The target is the putative ribosomal N-acetyltransferase YdaF from Clostridia.

Target sequence: MNICIETERLILRKFNIDDAVKLQEICSEQYILKWMPDWGVSMEVRKEWLKALIDQYKSIDKENIRVCLAVTLKDNGRLIGMIAIQNKEEVNNEIELAYFITENLSNKGYITEASKAITIWALNNFQLDYIMAIIEPDNFQSQRVIEKCGFIKQGTKYVVNTGEEYEKSYYYYRLYNKC

Starting minibinder: MFFSKYRGLFFFFAAAELIEKRSSGNRRVRRERERFRELIREAIRTGNYTESHRELRRLLDELLEAAGLEDLYEEFR

Here is the predicted structure of the unmutated complex.
């Protein structure tokens, strides 16, 4: 599957191995590590993970939805973040939207713009009834982003993430397909 | 937001890296570590994260024991 999603200011594209350096810089930010502390890994681990991610693109279909894309600026090609539509085993294998963006370009509407584009694309491309998101109750910035994308809060879910021992509380959102 | 799906797999990649640093020169351990890393890559490729995580956890414990690195069990919880 060839995946390239263009917006007003962004190109959402497949990762390539040359993205490793810039991705490592973004994933080293305290802004990112506050919510994803396990992403603070060595460059060697980053490259191994990125190679595996790139290899899995050829396996994407309606039964294997794992679309993880680089968020890049259209005008200069700069990698600024990551966005995904993917199955979430820990939440009844529902299809989730997940993202992050570099701190100095947050609050400029980029991740909202990317999220709107990828969700529309995914709902249609995979004929989904809805896409969900789970967000920490104290992650107000991410909540604002998802709400601007039209997601509606459904309640709270308690989730045991793979590799963790105890439940964590998340706000649970859905965006339904209108078609 | 969050790529918590990959959170558990980053753990295993980091564990493999640490074992490599601590166990250099042991051919058997190097071979088993590469098998371990390939299982991680396959988990990403197939999306069978929950079942793969269980198998990877078991293999990690066995690998740490074989490499004489039992002092790291708590580091990898």
């Amino acid at each position: 599957m060839n995946i390239c999603i263009e917006t007003e200011r962004l190109i959402l594209r497949k990762f390539n191995i040359d993205d490793a350096v810039k991705l490592q810089e973004i994933c080293s930010e305290q802004y990112i590590l506050k919510w994803m502390p396990d992403w603070g890994v060595s460059m060697e681990v980053r490259k191994e993970w990125l190679k595996a991610l790139i290899d899995q693109y050829k396996s994407i279909d309606k039964e294997n939805i794992r679309v993880c894309l680089a968020v890049t600026l259209k005008d200069n090609g700069r990698l600024i973040g990551m966005i995904a539509i993917q199955n979430k085993e820990e939440v009844n294998n529902e299809i989730e939207l997940a993202y992050f963006i570099t701190e100095n370009l947050s609050n400029k509407g980029y991740i909202t713009e990317a999220s709107k584009a990828i969700t529309i694309w995914a709902l249609n491309n995979f004929q989904l009834d809805y896409i969900m998101a789970i967000i920490e109750p104290d992650n107000f910035q991410s909540q604002r982003v998802i709400e601007k994308c039209g997601f509606i809060k459904q309640g709270t879910k308690y989730v045991v993430n793979t590799g963790e021992e105890y439940e964590k509380s998340y706000y649970y959102y859905r965006l339904y397909n209108k078609c | 937001m969050f790529f918590s799906k990959y959170r558990g797999l980053f753990f295993f990649f980091a564990a493999a890296e640490l074992i490599e640093k601590r166990s250099s020169g042991n051919r058997r351990v190097r071979r088993e570590r590469e098998r371990f890393r390939e299982l991680i890559r396959e988990a990403i490729r197939t999306g069978n994260y929950t079942e793969s995580h269980r198998e990877l956890r078991r293999l990690l414990d066995e690998l740490l024991e074989a490499a004489g690195l039992e002092d790291l069990y708590e580091e990898f919880r």

Every structure here, and every gain, loss or lack of effect, is a computational estimate rather than a measurement.

Q: What happens with Met1→Ile in the binder's opening loop, Arg45→Leu in helix 2 and Tyr49→Pro in helix 3?

A: The binder is predicted to bind more weakly. Ile1 gains packing on the target's Trp35 and a backbone hydrogen bond with its Tyr99. However, Leu45 cannot keep arginine's salt bridge to target Asp55, and Pro49, lacking an amide hydrogen, loses the backbone bond to target Glu89. These polar losses may outweigh the gains.

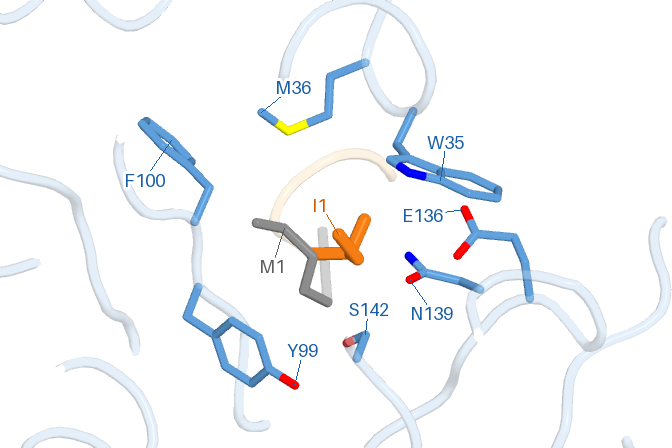
Met1→Ile near target Trp35 and Tyr99, with the old side chain gray, the new one orange and target residues blue. Throughout, dashed lines are the polar contacts of just the one model drawn; the text counts only contacts that most of the models share.

Q: How does the starting design respond to Ala14→Phe in helix 1, Gly47→Ala in the loop after helix 2, and Tyr49→Trp?

A: Predicted binding is reduced. Ala14 originally grazes the target's Val45, and Gly47 its Arg66 and Glu89. All three replacements add bulk, so crowding is possible, but the mutant cannot be placed reliably enough to tell.

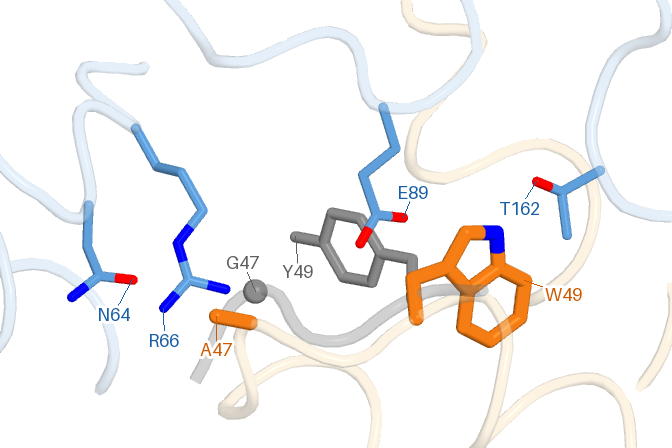
Tyr49→Trp and Gly47→Ala near target Arg66 and Glu89.

Q: What does Lys5→Ser do in the opening loop?

A: It is predicted to be harmless, and the starting design remains the current lead. Both side chains only skim the target around Gln86, suggesting that lysine's length and charge contribute little.

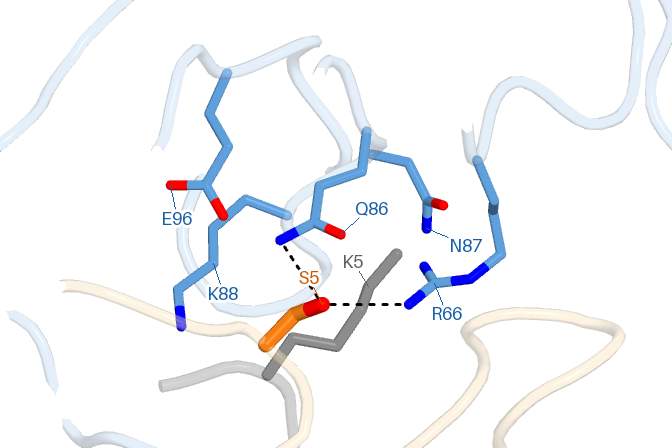
Lys5→Ser beside target Gln86, Asn87 and Lys88.

Q: What follows from Phe3→Ile in that loop, paired with Arg37→His in helix 2?

A: The pair is predicted to be harmful. Phe3 packs against the target's Tyr99 and Phe100, whereas isoleucine only brushes its Glu136. Histidine, shorter than arginine and mostly uncharged, loses the salt bridge to target Glu48. Either loss could be responsible.

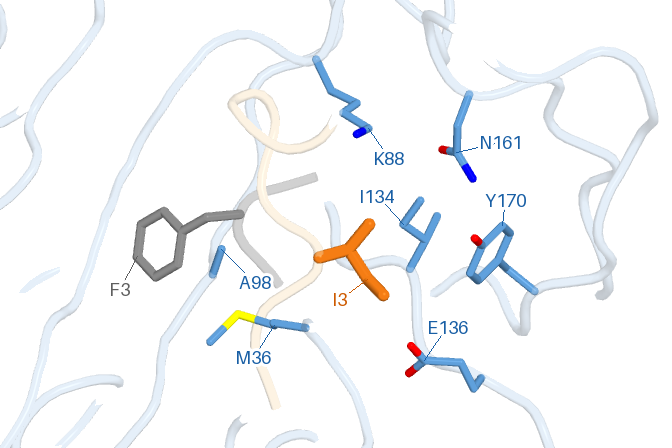
Phe3→Ile with target Met36, Ala98 and Glu136.

Q: How do Tyr6→Asp in the opening loop and Arg41→Met in helix 2 fare?

A: Predicted binding is reduced. Tyr6 lies against the target's Trp39 and Trp49; aspartate hydrogen-bonds to Trp49 but leaves Trp39. Met41 still packs on target Ala52 but gives up the salt bridge to Glu48. Placing a charge beside aromatic rings while breaking an ion pair is plausibly costly.

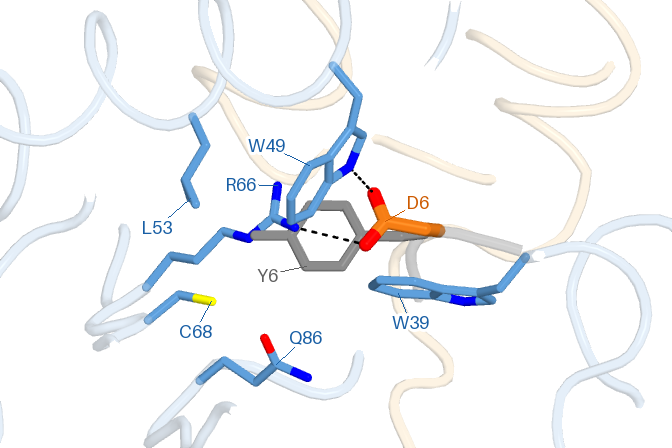
Tyr6→Asp near target Trp39 and Trp49.

Q: What is the effect of Phe10→Leu in helix 1?

A: This design is predicted to bind more tightly and becomes the current lead. Leucine packs on the same target residues as phenylalanine: Trp39, Val41 and Trp49. Helix 2 actually sheds some contacts, so the contacts alone do not explain the gain. A smaller aliphatic side chain may simply fit this hydrophobic patch better.

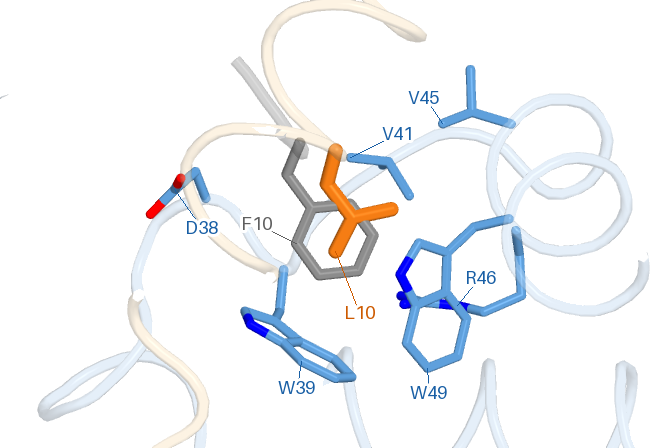
Phe10→Leu among target Trp39, Val41 and Trp49.

Q: With Leu10 in place, what does Met1→Gly do at the binder's N-terminus?

A: Predicted binding is unchanged, so the current lead keeps methionine. Packing on the target's Tyr99 gives way to a backbone-to-backbone hydrogen bond with that residue, which needs no side chain and may compensate.

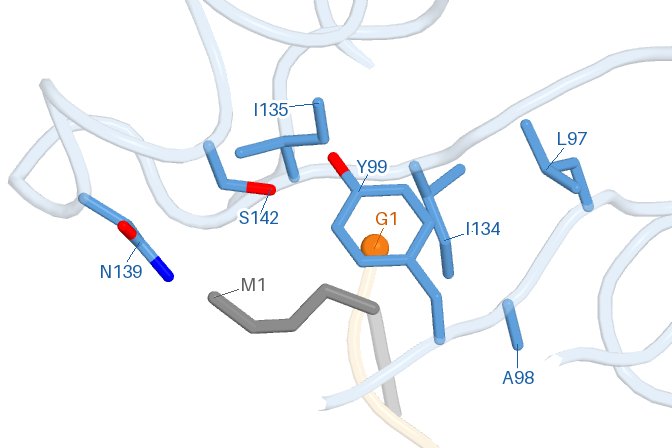
Met1→Gly near target Tyr99 and Ile135.

Q: What about Phe13→Tyr in helix 1 together with Arg45→Glu?

A: The binder is predicted to bind much more weakly. Phe13 packs on the target's Glu48 and Trp49, while tyrosine trades Trp49 for Val45. Glu45 loses arginine's salt bridge to target Asp55 and backbone bond to target Asn64, and the binder's Arg41 also parts from Glu48. Reversing a charge opposite an acidic residue is a likely cause, though tyrosine may share the blame.

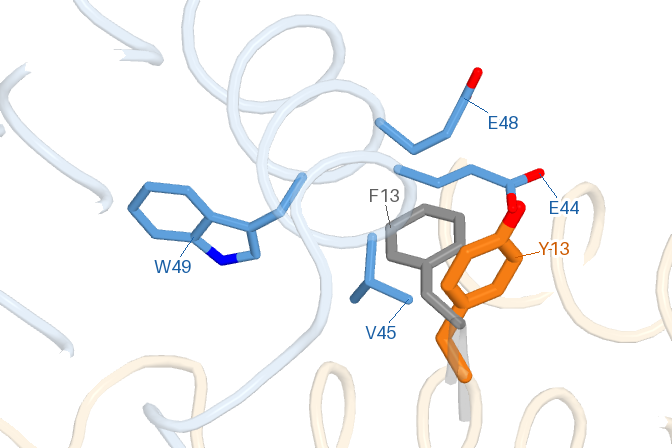
Phe13→Tyr beside target Val45, Glu48 and Trp49.

Q: How does the current lead take Phe3→Ile and Ser4→Thr in the opening loop, plus Ala14→Glu?

A: Predicted binding is sharply reduced. In the current lead, Phe3 fills a hydrophobic pocket that includes the target's Met36, Trp39, Met82 and Phe100, Ser4 hydrogen-bonds to target Lys88, and Ala14 sits near target Val45. The mutant has no dependable modelled position, leaving the cause unresolved.

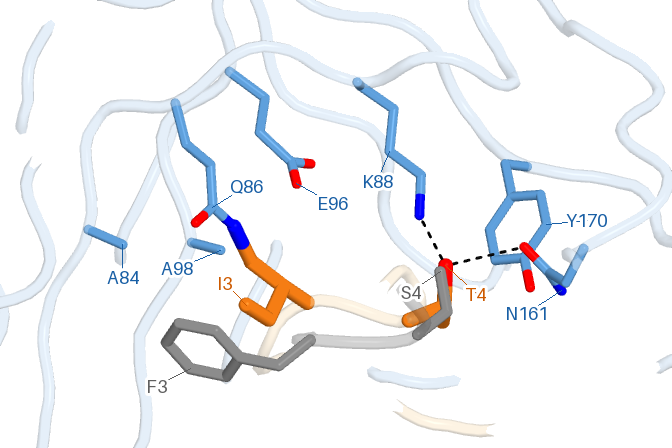
Phe3→Ile and Ser4→Thr near target Ala84, Lys88 and Ala98.

Q: What results from combining Phe3→Val, Lys5→Asn and Arg37→Lys?

A: The combination is predicted to be helpful, and all three mutations enter the current lead. Lys37 preserves the salt bridge to the target's Glu48 and adds packing against it. Asn5, like lysine before it, only skirts target Lys88, though removing a positive charge there may ease repulsion. Val3 forfeits the pocket packing, so the gain may come despite it. No single mutation can be credited.

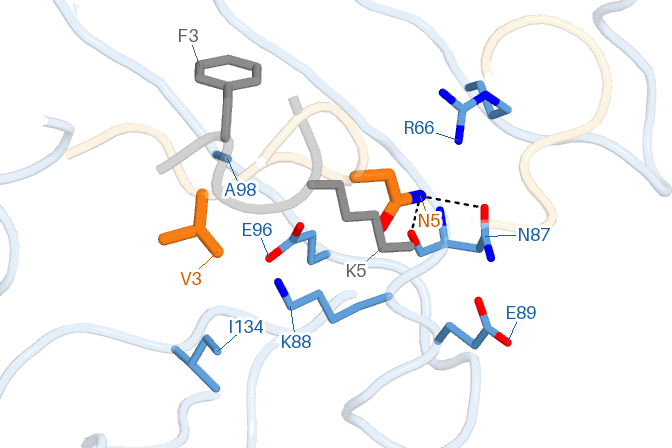
Phe3→Val and Lys5→Asn near target Lys88, Glu96 and Ala98.

Q: What do Tyr6→Glu and, in helix 3, Thr50→Arg bring?

A: Predicted binding is reduced. Tyr6, which here packs on and hydrogen-bonds to the target's Arg66, becomes a glutamate that salt-bridges Arg66 and contacts target Trp39 and Trp49. Arg50 keeps the backbone bond to target Glu89 and reaches Val160, but loses threonine's side-chain hydrogen bonds to Glu89 and Thr162. As in the Asp6 round, an acid beside the tryptophans may be unfavorable, though neither acid is tested alone.

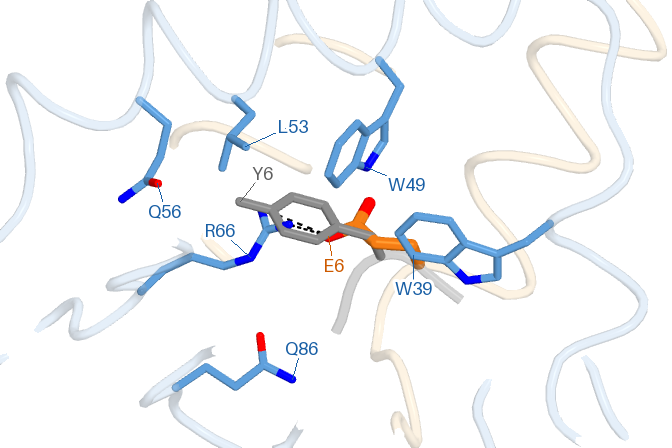
Tyr6→Glu with target Trp39, Trp49 and Arg66.

Q: How does the binder respond to Gly47→Ser with Tyr49→Phe?

A: It is predicted to bind far more weakly. Phe49 retains the backbone bond to the target's Glu89 but, lacking the hydroxyl, loses tyrosine's hydrogen bond to target Arg66, along with the packing there. Ser47 makes only glancing contact, as glycine does, yet may strain a turn that suits glycine's flexibility.

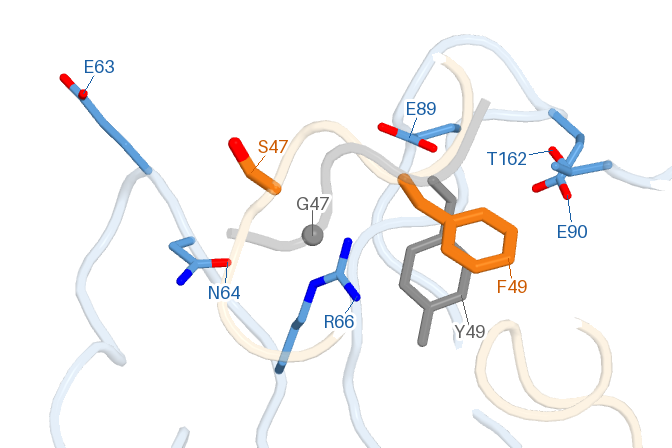
Tyr49→Phe and Gly47→Ser near target Asn64, Arg66 and Glu89.

Q: What does Glu70→Asp do in helix 4?

A: The mutation is predicted to be harmful. Neither residue makes lasting contact with the target, so the interface offers no explanation. Aspartate is a poorer helix former and might unsettle the binder's fold.

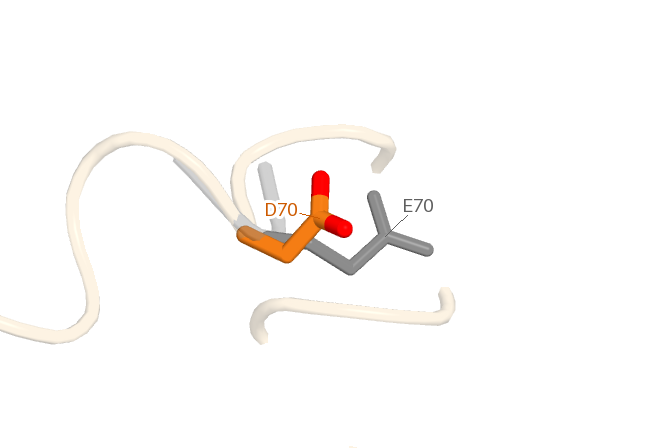
Glu70→Asp, with no target residue close enough to show.

Q: What comes of Leu10→Phe and Glu17→Tyr in helix 1, with Thr46→Val in helix 2?

A: Predicted binding is greatly reduced. Beforehand, Leu10 occupies the target's tryptophan patch, Glu17 hydrogen-bonds to target Ser42 and packs on Val45, and Thr46 grazes target Asn64. The mutant's placement is too uncertain to interpret. Undoing the earlier leucine gain probably contributes, but the other mutations may too.

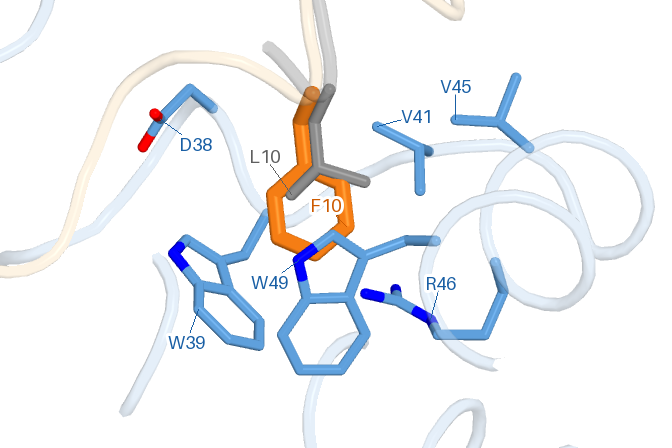
Leu10→Phe beside target Trp39, Val41 and Trp49.

Q: What happens with Val3→Phe and, in helix 1, Leu9→Ala?

A: Predicted binding is improved, and both mutations are kept. Where valine hardly reaches the target, phenylalanine refills the pocket formed by its Met36, Trp39, Met82, Ala84, Gln86, Ala98, Tyr99 and Phe100. Leu9 has no stable contact, and Ala9 only brushes target Trp49. The restored aromatic packing is the likelier cause, although it is not tested separately.

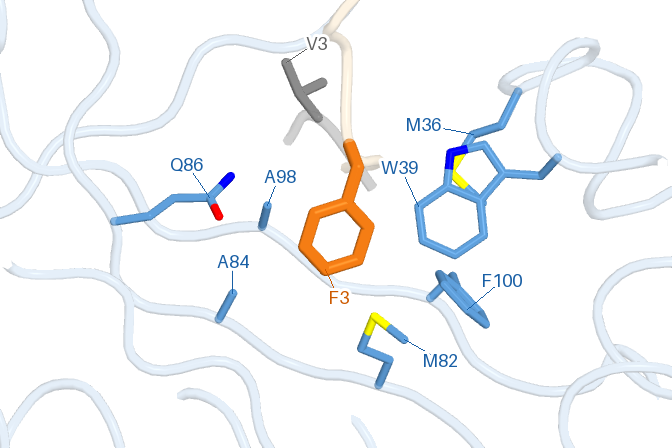
Val3→Phe with target Met36, Trp39, Met82 and Phe100.

This design is the best overall. It carries Lys5→Asn, Leu9→Ala, Phe10→Leu and Arg37→Lys, and is predicted to bind much more tightly than the start, through a confidently modelled interface.

Final sequence: MFFSNYRGALFFFAAAELIEKRSSGNRRVRRERERFKELIREAIRTGNYTESHRELRRLLDELLEAAGLEDLYEEFR

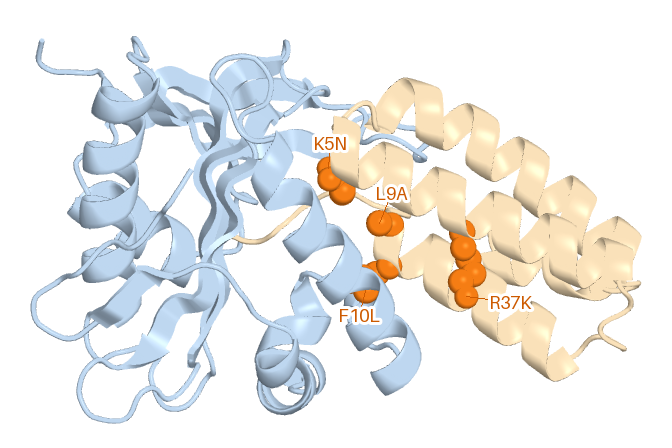
The final complex, with the target pale blue, the binder pale orange and side chains that differ from the start as orange spheres.

Q: What does this target want from a binder?

A: The predictions favor hydrophobic anchors flanked by matched polar groups. In the binder's opening loop, Phe2 covers the target's Trp35 and Met36, and Phe3 fills the adjoining pocket, although one improved design manages with valine. In helix 1, Leu10 and Phe13 meet the target's surface around Trp49, and leucine at position 10 is the only gain traced to a single mutation.

The favored designs also set the binder's positive Arg7, Lys37 and Arg45 against the target's Asp38, Glu48 and Asp55. They keep Gly47, Tyr49 and Thr50 facing target Arg66, Glu89 and Thr162, and Glu17 bonded to target Ser42. Binder positions 1 and 5 appear tolerant.

The predictions discourage aspartate at binder position 70 and, on evidence from combined mutations only, isoleucine at 3, acids at 6, loss of positive charge at 37, 41 or 45, and replacement of Gly47 or Tyr49.